The target is a probable glycine cleavage system H protein from Euryarchaeota, with this sequence: MEIGTYSFRDNLLYSKSHEWVKIDGEIATIGIDDYSQREIGEIAYIELPAKGNNVKQFELLCQIESVKTVLDIFSPISGEIIETNEELENDPEVLNSKPYDSWICKMRILDSSEEINLMKINEYAKYIKDIIENP

The starting binder is a nanobody (VHH) of 120 residues: QVQLVESGGGLVQAGGSLRLSCAASGFVDALDIMNWFRRAPGKEREFVAAINLENDLAFYTDSVQGRFTISRDHAKNTVSLQMNSLRPEDTAVYYCAAVELGPFTVNWYWGQGTRVTVSA

Co-folded model of the target and the binder:
């Protein structure tokens, strides 16, 4: 789905702070979406989250440094971090070029009912349109 | 700015009930989720229950599922926690917390807490 110059995938859930999550059974894969990567600019560094940590929904997950700013990334779902994408330490700009293929971490989901606090693509599209029209 | 004020804590015997209340004031229109957390003596704060303010759907930690009910009063901007079948392990300071979700930000607001003691 495309909204203006932004692209979104319909097999994902989205948070208001522009993180995506893909849910496969008990495992959540987390990244930043096309809106986030365009708005923050060229990404120079990411501090990956620590494996084994438990993170509550909407708590700080990690930080990204771009040429413009430092961006806090918030967890879209509660869980234990079981895997991190260490390739991002060497090549963080893939978050700009391939945001939906450049996952940050994977979590074992603590509470799947928290999905109701996230948006499917149709809901997220309305949210994005509202942001674009009311800067 | 959001201010949260809890009330309804107290001393109750095991098996009894209490109803906690959280009144929200300030810029409450921006809030997305209201929560209850608790901190037992000598332990870290833990999640108890949450309610999504858009659709009133509720979420609970396993240890309180079926015993506690979170609800809200739309007219008064209050969130309540009905606590039934109380156990000594429910003894804690209970905190109301609110979440404001925005583009690139998440703001958490916390109350001062209300003490609940469940005696054997």
């Amino acid at each position: 789905m495309e909204i203006g110059t932004y692209s979104f995938r319909d097999n994902l859930l989205y948070s208001k702070s522009h993180e995506w999550v893909k849910i496969d059974g008990e495992i959540a894969t987390i990244g930043i979406d096309d809106y986030s990567q365009r708005e923050i600019g060229e990404i120079a560094y990411i501090e990956l989250p620590a494996k084994g940590n438990n993170v509550k929904q909407f708590e700080l997950l990690c930080q990204i440094e771009s040429v413009k700013t430092v961006l806090d990334i918030f967890s879209p779902i509660s869980g234990e971090i079981i895997e991190t994408n260490e390739e991002l330490e060497n090549d963080p700009e893939v978050l700009n070029s391939k945001p939906y293929d450049s996952w940050i971490c994977k979590m074992r989901i603590l509470d799947s009912s928290e999905e109701i606090n996230l948006m499917k693509i149709n809901e997220y599209a309305k949210y994005i349109k509202d942001i674009i029209e009311n800067p | 700015q959001v201010q949260l004020v809890e009330s309804g804590g107290g001393l109750v015997q095991a098996g009894g009930s209490l109803r906690l209340s959280c009144a929200a004031s300030g810029f409450v229109d921006a809030l997305d989720i209201m929560n209850w957390f608790r901190r037992a003596p000598g332990k870290e704060r833990e999640f108890v229950a949450a309610i999504n303010l858009e659709n009133d759907l509720a979420f609970y930690t396993d240890s309180v599922q079926g015993r506690f009910t979170i609800s809200r009063d739309h007219a008064k901007n209050t969130v309540s926690l009905q606590m039934n079948s109380l156990r000594p392990e429910d003894t804690a300071v209970y905190y109301c917390a609110a979440v404001e979700l925005g583009p690139f930000t998440v703001n958490w607001y916390w109350g001062q807490g209300t003490r609940v003691t469940v005696s054997a």

Residues are numbered sequentially along each chain, not by an antibody scheme. All structures and binding changes here are computational predictions rather than observations.

The site spans helices, strands and loops of the target. From the binder's CDR1, D32 forms a salt bridge with target K16, and I33 rests on target F58 and N117. From CDR2, N52 hydrogen-bonds to target N117, while L57 and F59 lie along the target helix carrying S113, I116 and N117. From CDR3, L101, V106 and W108 gather around target F58, and F104 sits among target H18, Y35, S36, E39 and L71. Each variant is built on, and compared with, the best design so far, called the baseline.

If the starting binder is edited by L101I+P103S, it is predicted to bind the target much more strongly. Both replacements lie in CDR3. Isoleucine rests against target K16 and F58, as leucine does, but branches closer to the backbone. Proline only grazes target K16, S17, H18 and Y127, whereas serine makes a hydrogen bond to H18. A small hydroxyl group plausibly suits these polar neighbours, and removing the proline ring may let the loop relax. Since the replacements arrive together, neither can take the credit alone. Both enter the baseline.

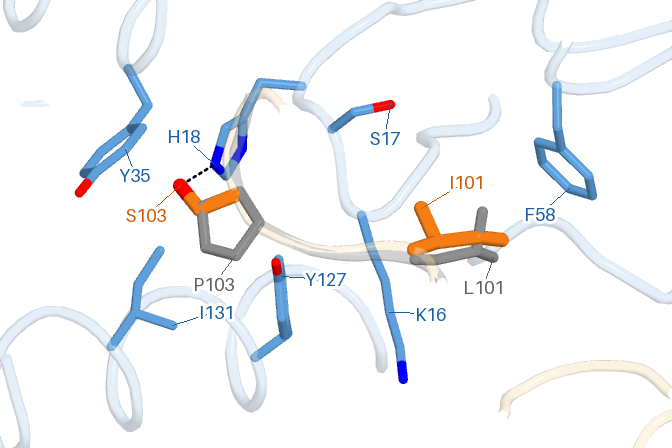
L101I+P103S is shown near target K16, H18, F58 and Y127, with old side chains gray, new ones orange and target residues blue. Throughout, dashed lines are the polar contacts of just the one model drawn; the discussion ignores those that don't recur across predictions.

Swapped into the baseline, V106A boosts predicted binding. Alanine at this CDR3 position keeps valine's contacts with target F58 and F74 despite its smaller size, and the backbone of binder S103 gains a hydrogen bond to target Y127. One reading is that less bulk beside the aromatic rings lets the loop settle more favorably, so that a replacement in one place pays off a few residues away. A106 is carried forward.

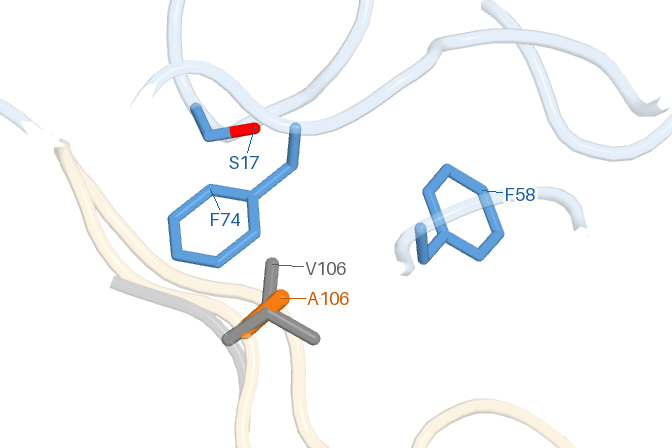
V106A is shown with target S17, F58 and F74.

With V99T, the modelled complex seems about as tightly bound. Threonine has nearly the shape of valine, and either one leans on target F58 from CDR3. Elsewhere, binder F59 picks up target E114, while binder W108 loses its packing against target F58. The added hydroxyl brings no evident benefit, and the baseline keeps V99.

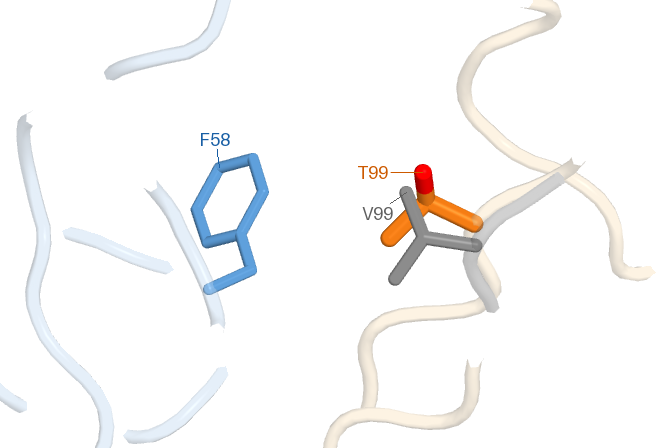
V99T is shown beside target F58.

In the T105N variant, predicted binding is weaker than in the baseline. Threonine and asparagine alike only brush target S17 and F74, so the contacts do not explain the loss. The branched threonine may help CDR3 hold its shape, though that is conjecture. T105 stays.

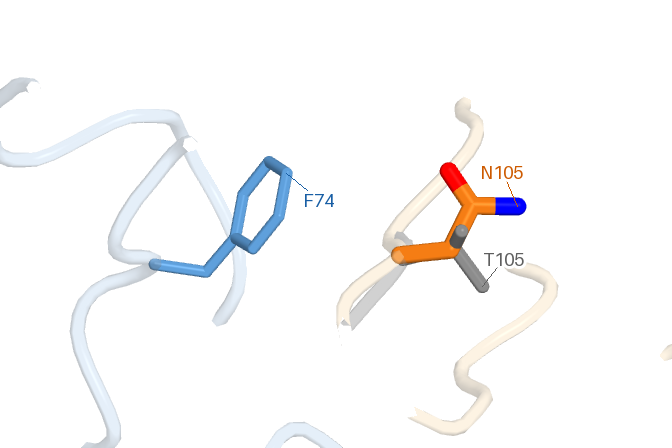
T105N is shown beside target F74.

Introduced into the binder, W108F lowers the computed affinity. In the baseline, this CDR3 tryptophan lies against target F58 and E59 and hydrogen-bonds to the backbone of F58. Phenylalanine touches the same residues, but it has no ring NH to donate, and the bond disappears. Binder framework residue F47 also loses contact with target K56. New packing of binder D32 on target K16 and a bond from binder N52 to the backbone of target I116 do not make up the difference. The indole's size and its donor probably both count, and W108 is retained.

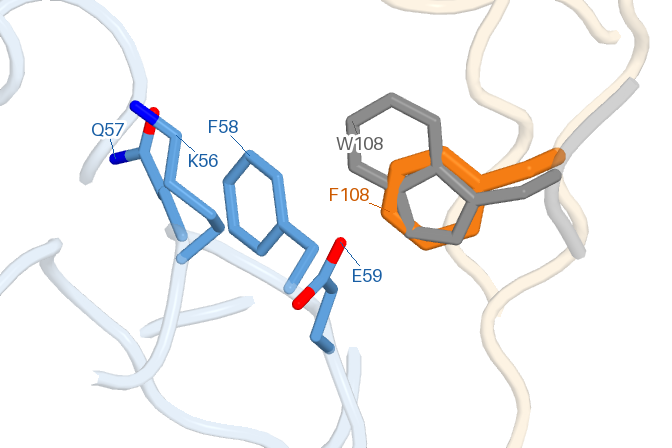
W108F is shown with target K56, Q57, F58 and E59.

Adding N52H+F104L to the binder is expected to make binding far weaker. In the baseline, N52 of CDR2 hydrogen-bonds to target N117, and F104 of CDR3 nestles among target H18, Y35, S36, E39, I40 and L71. The variant cannot be placed reliably on the target, so its contacts are unknown. Histidine may miss the geometry of the asparagine bond, and leucine may fill the space of a flat ring poorly, but the effects cannot be separated here. Neither replacement is kept.

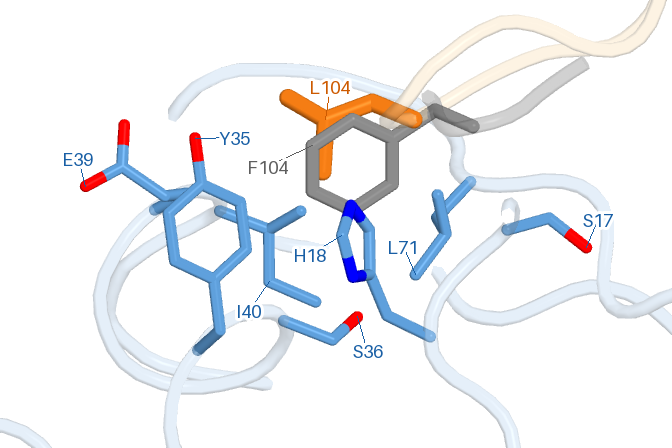
F104L is shown among target H18, Y35, S36, E39, I40 and L71.

If the binder is edited by F104L+W108F, it is predicted to bind far less strongly. No dependable bound structure emerges. The pair removes both the ring that sits by target H18 and L71 and the donor that reaches the backbone of target F58. Because W108F alone gives a milder loss on this same baseline, F104L appears to add damage of its own, at least in this combination. Hydrophobic character by itself may not be enough at position 104. The baseline is unchanged.

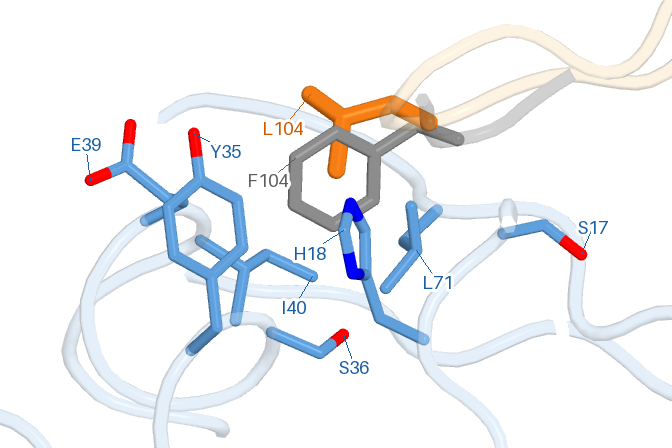
F104L is shown with surrounding target residues, including S17, H18, I40 and L71.

Swapped into the baseline, L57F improves modelled binding. This CDR2 residue rests on target I116 before and after, and nearby binder F59 gains a contact with target E114. The broader aromatic face probably covers the nonpolar isoleucine better and may adjust how CDR2 lies along the helix. F57 joins the baseline.

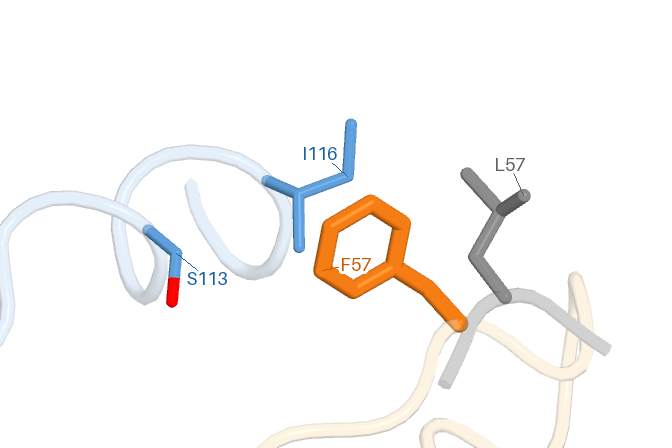
L57F is shown with target S113 and I116.

With V99T, now alongside F57, the computed complex seems about as tightly bound as the baseline. Threonine again preserves valine's contact with target F58, although this time binder I33 loses touch with target N117. A neutral result in both backgrounds suggests that position 99 tolerates some polarity when shape is conserved. V99 remains.

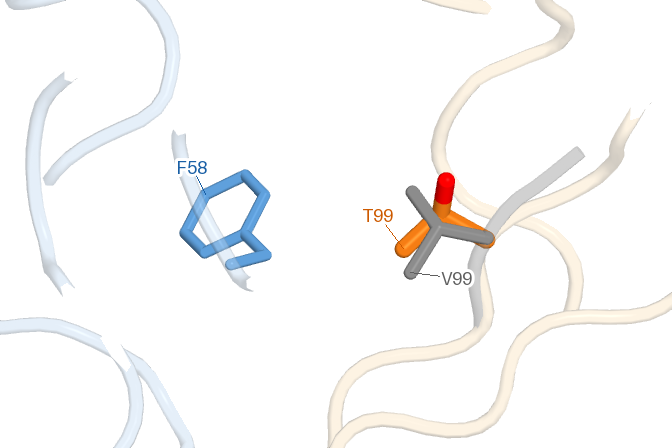
The V99T replacement is shown next to target F58.

In the F104S variant, the predicted association is far weaker than in the baseline. Its bound arrangement is too uncertain to give contacts. Serine is small and polar, and presumably cannot span the space that phenylalanine fills between target H18, Y35, I40 and L71. As a lone replacement, it ties a large loss directly to this CDR3 position. F104 stays.

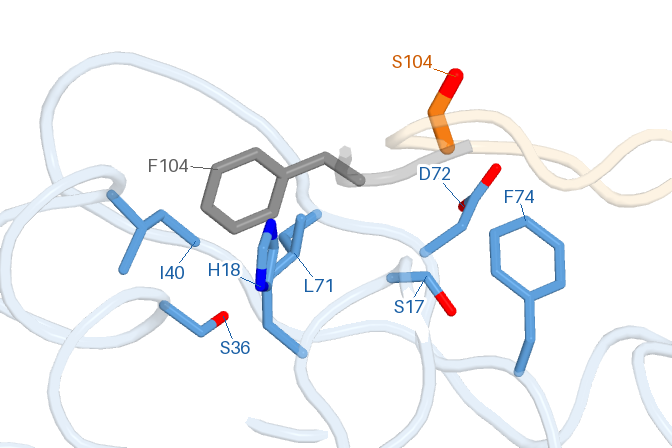
F104S is shown among target H18, S36, I40, L71 and F74.

Introduced together, G102W+F104N severely compromise the predicted affinity. In the baseline, G102 of CDR3 makes a backbone-to-backbone hydrogen bond with target S17, a close approach that may leave no room for tryptophan. Asparagine, meanwhile, puts a short amide in place of the well-surrounded ring of binder F104. With no trustworthy structure for the variant and neither replacement tested alone, the blame cannot be divided. Both are dropped.

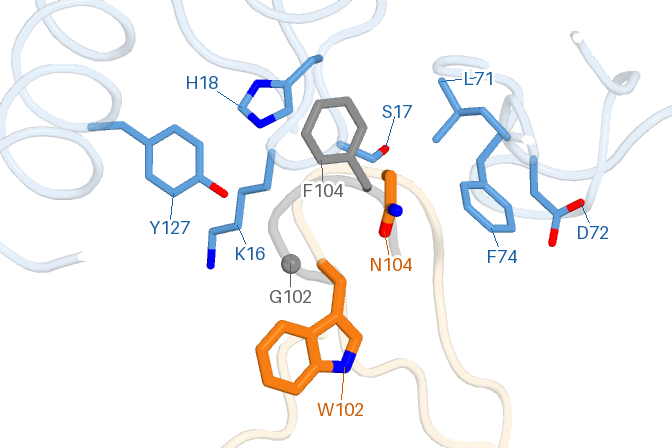
G102W+F104N is laid onto the earlier design's pose, near target K16, S17, H18, L71 and Y127.

Adding N55V+V99M is expected to make binding much weaker. N55 in CDR2 only skims target I116, and V99 in CDR3 lies against target F58; where their replacements would sit is unresolved. The longer methionine might crowd a space that accepts valine and threonine. Alternatively, valine might strain the CDR2 turn, since asparagine adopts backbone angles that branched residues resist. Either or both could be responsible, and the baseline stands.

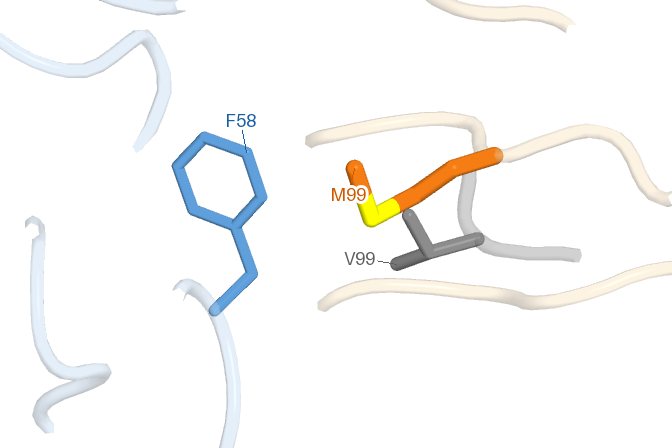
V99M is shown beside target F58.

If the binder is edited by F57H+S103E, it is predicted to bind less strongly. Histidine in CDR2 still meets target I116, but offers it a more polar ring. In CDR3, serine's hydrogen bond to target H18 and its backbone bond to target Y127 give way to a glutamate that bonds to target Y35 and rests on target I131. New contacts need not repay the ones they displace, although the loss here could come from either position. Neither replacement is carried forward.

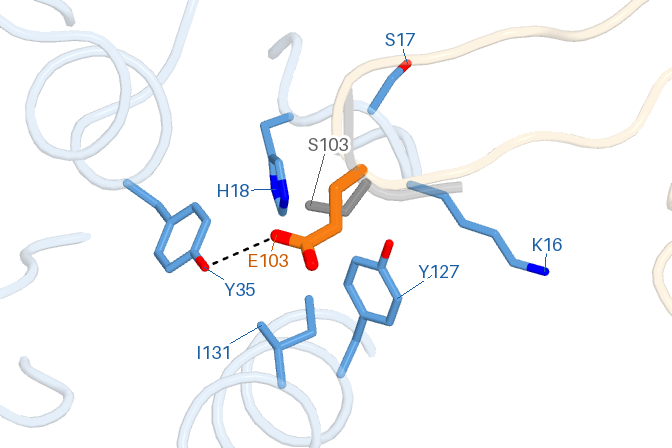
S103E is shown with target H18, Y35, Y127 and I131.

Swapped into the baseline, F104H impairs computed binding. Histidine keeps the packing against target H18, E39 and L71 and forms a hydrogen bond to target S36, but no longer reaches target Y35 or I40. The adjoining CDR3 backbone also loses its bonds from binder G102 to target S17 and from binder S103 to target Y127. The loss is milder than with serine, which suggests that a flat ring preserves part of the fit, while the larger, nonpolar phenylalanine seats the whole loop better. F104 is retained.

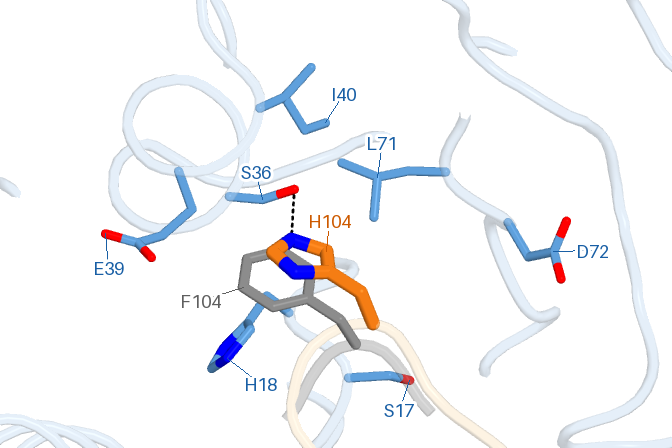
F104H is shown among target S17, H18, S36, E39, I40 and L71.

With W108M, the modelled complex seems far more loosely bound. No reliable placement is found for this variant. Methionine is hydrophobic but flexible, with neither a broad face for target F58 and E59 nor a side-chain donor for the F58 backbone. Taken with the smaller loss for W108F on an earlier baseline, this suggests that an aromatic ring does part of the job and tryptophan does more. W108 stays.

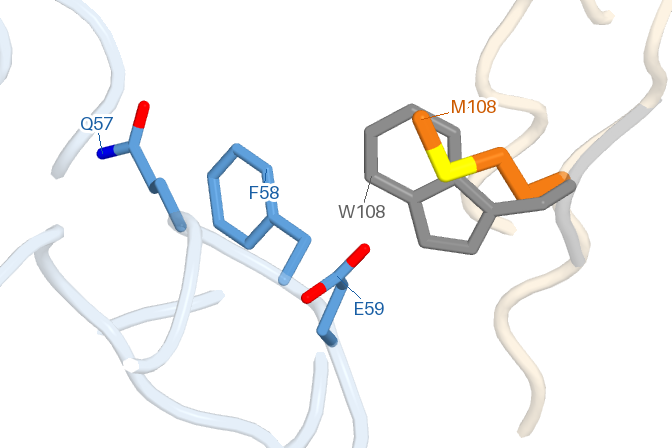
W108M is laid onto the earlier design's pose, beside target Q57, F58 and E59.

Adding F57N to the binder is expected to weaken binding. Asparagine still touches target I116 from CDR2, so the contact partner alone does not account for the change. A small polar amide is probably a poor match for isoleucine's hydrocarbon surface, a reading that also fits the advantage of phenylalanine over leucine. The baseline keeps F57.

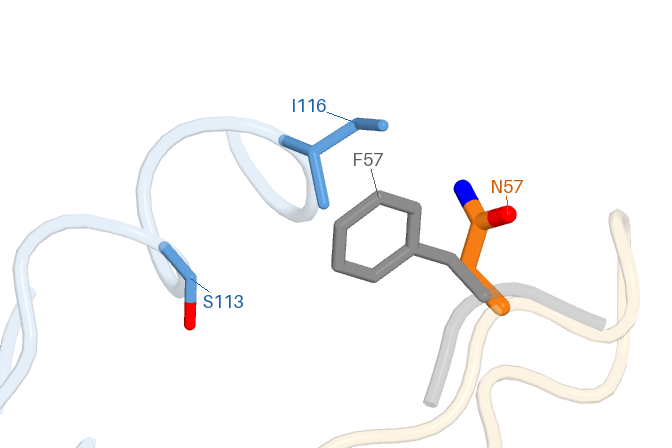
F57N is shown with target S113 and I116.

The best design overall carries L57F+L101I+P103S+V106A. It is predicted to bind far better than the starting nanobody, and its interface is modelled with confidence.

Its sequence is: QVQLVESGGGLVQAGGSLRLSCAASGFVDALDIMNWFRRAPGKEREFVAAINLENDFAFYTDSVQGRFTISRDHAKNTVSLQMNSLRPEDTAVYYCAAVEIGSFTANWYWGQGTRVTVSA

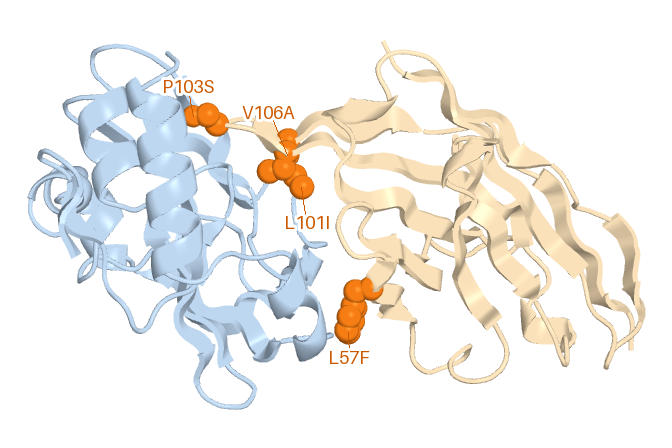
The whole final complex is shown with the target pale blue, the binder pale orange and the side chains that differ from the start as orange spheres.

Against this target, the predictions favor an interface carried by CDR3, with phenylalanine at binder position 104 among target H18, Y35, I40 and L71, and tryptophan at 108 to cover target F58 and bond to its backbone. Around these anchors they favor compact binder residues: alanine at 106, valine or threonine at 99, and threonine over asparagine at 105. Isoleucine at 101 and serine at 103 are favored as a pair, with glycine retained between them, in a stretch that hydrogen-bonds to target S17, H18 and Y127. In CDR2, they favor a large nonpolar ring at 57 over target I116. The best design also keeps the salt bridge from binder D32 to target K16 and the bond from binder N52 to target N117, though neither is tested in isolation.

The predictions argue against smaller or more polar side chains at binder positions 57 and 104, and against giving up the indole at 108. Tryptophan at 102, glutamate at 103, methionine at 99, histidine at 52 and valine at 55 also call for caution, but the evidence against each comes only from a paired variant.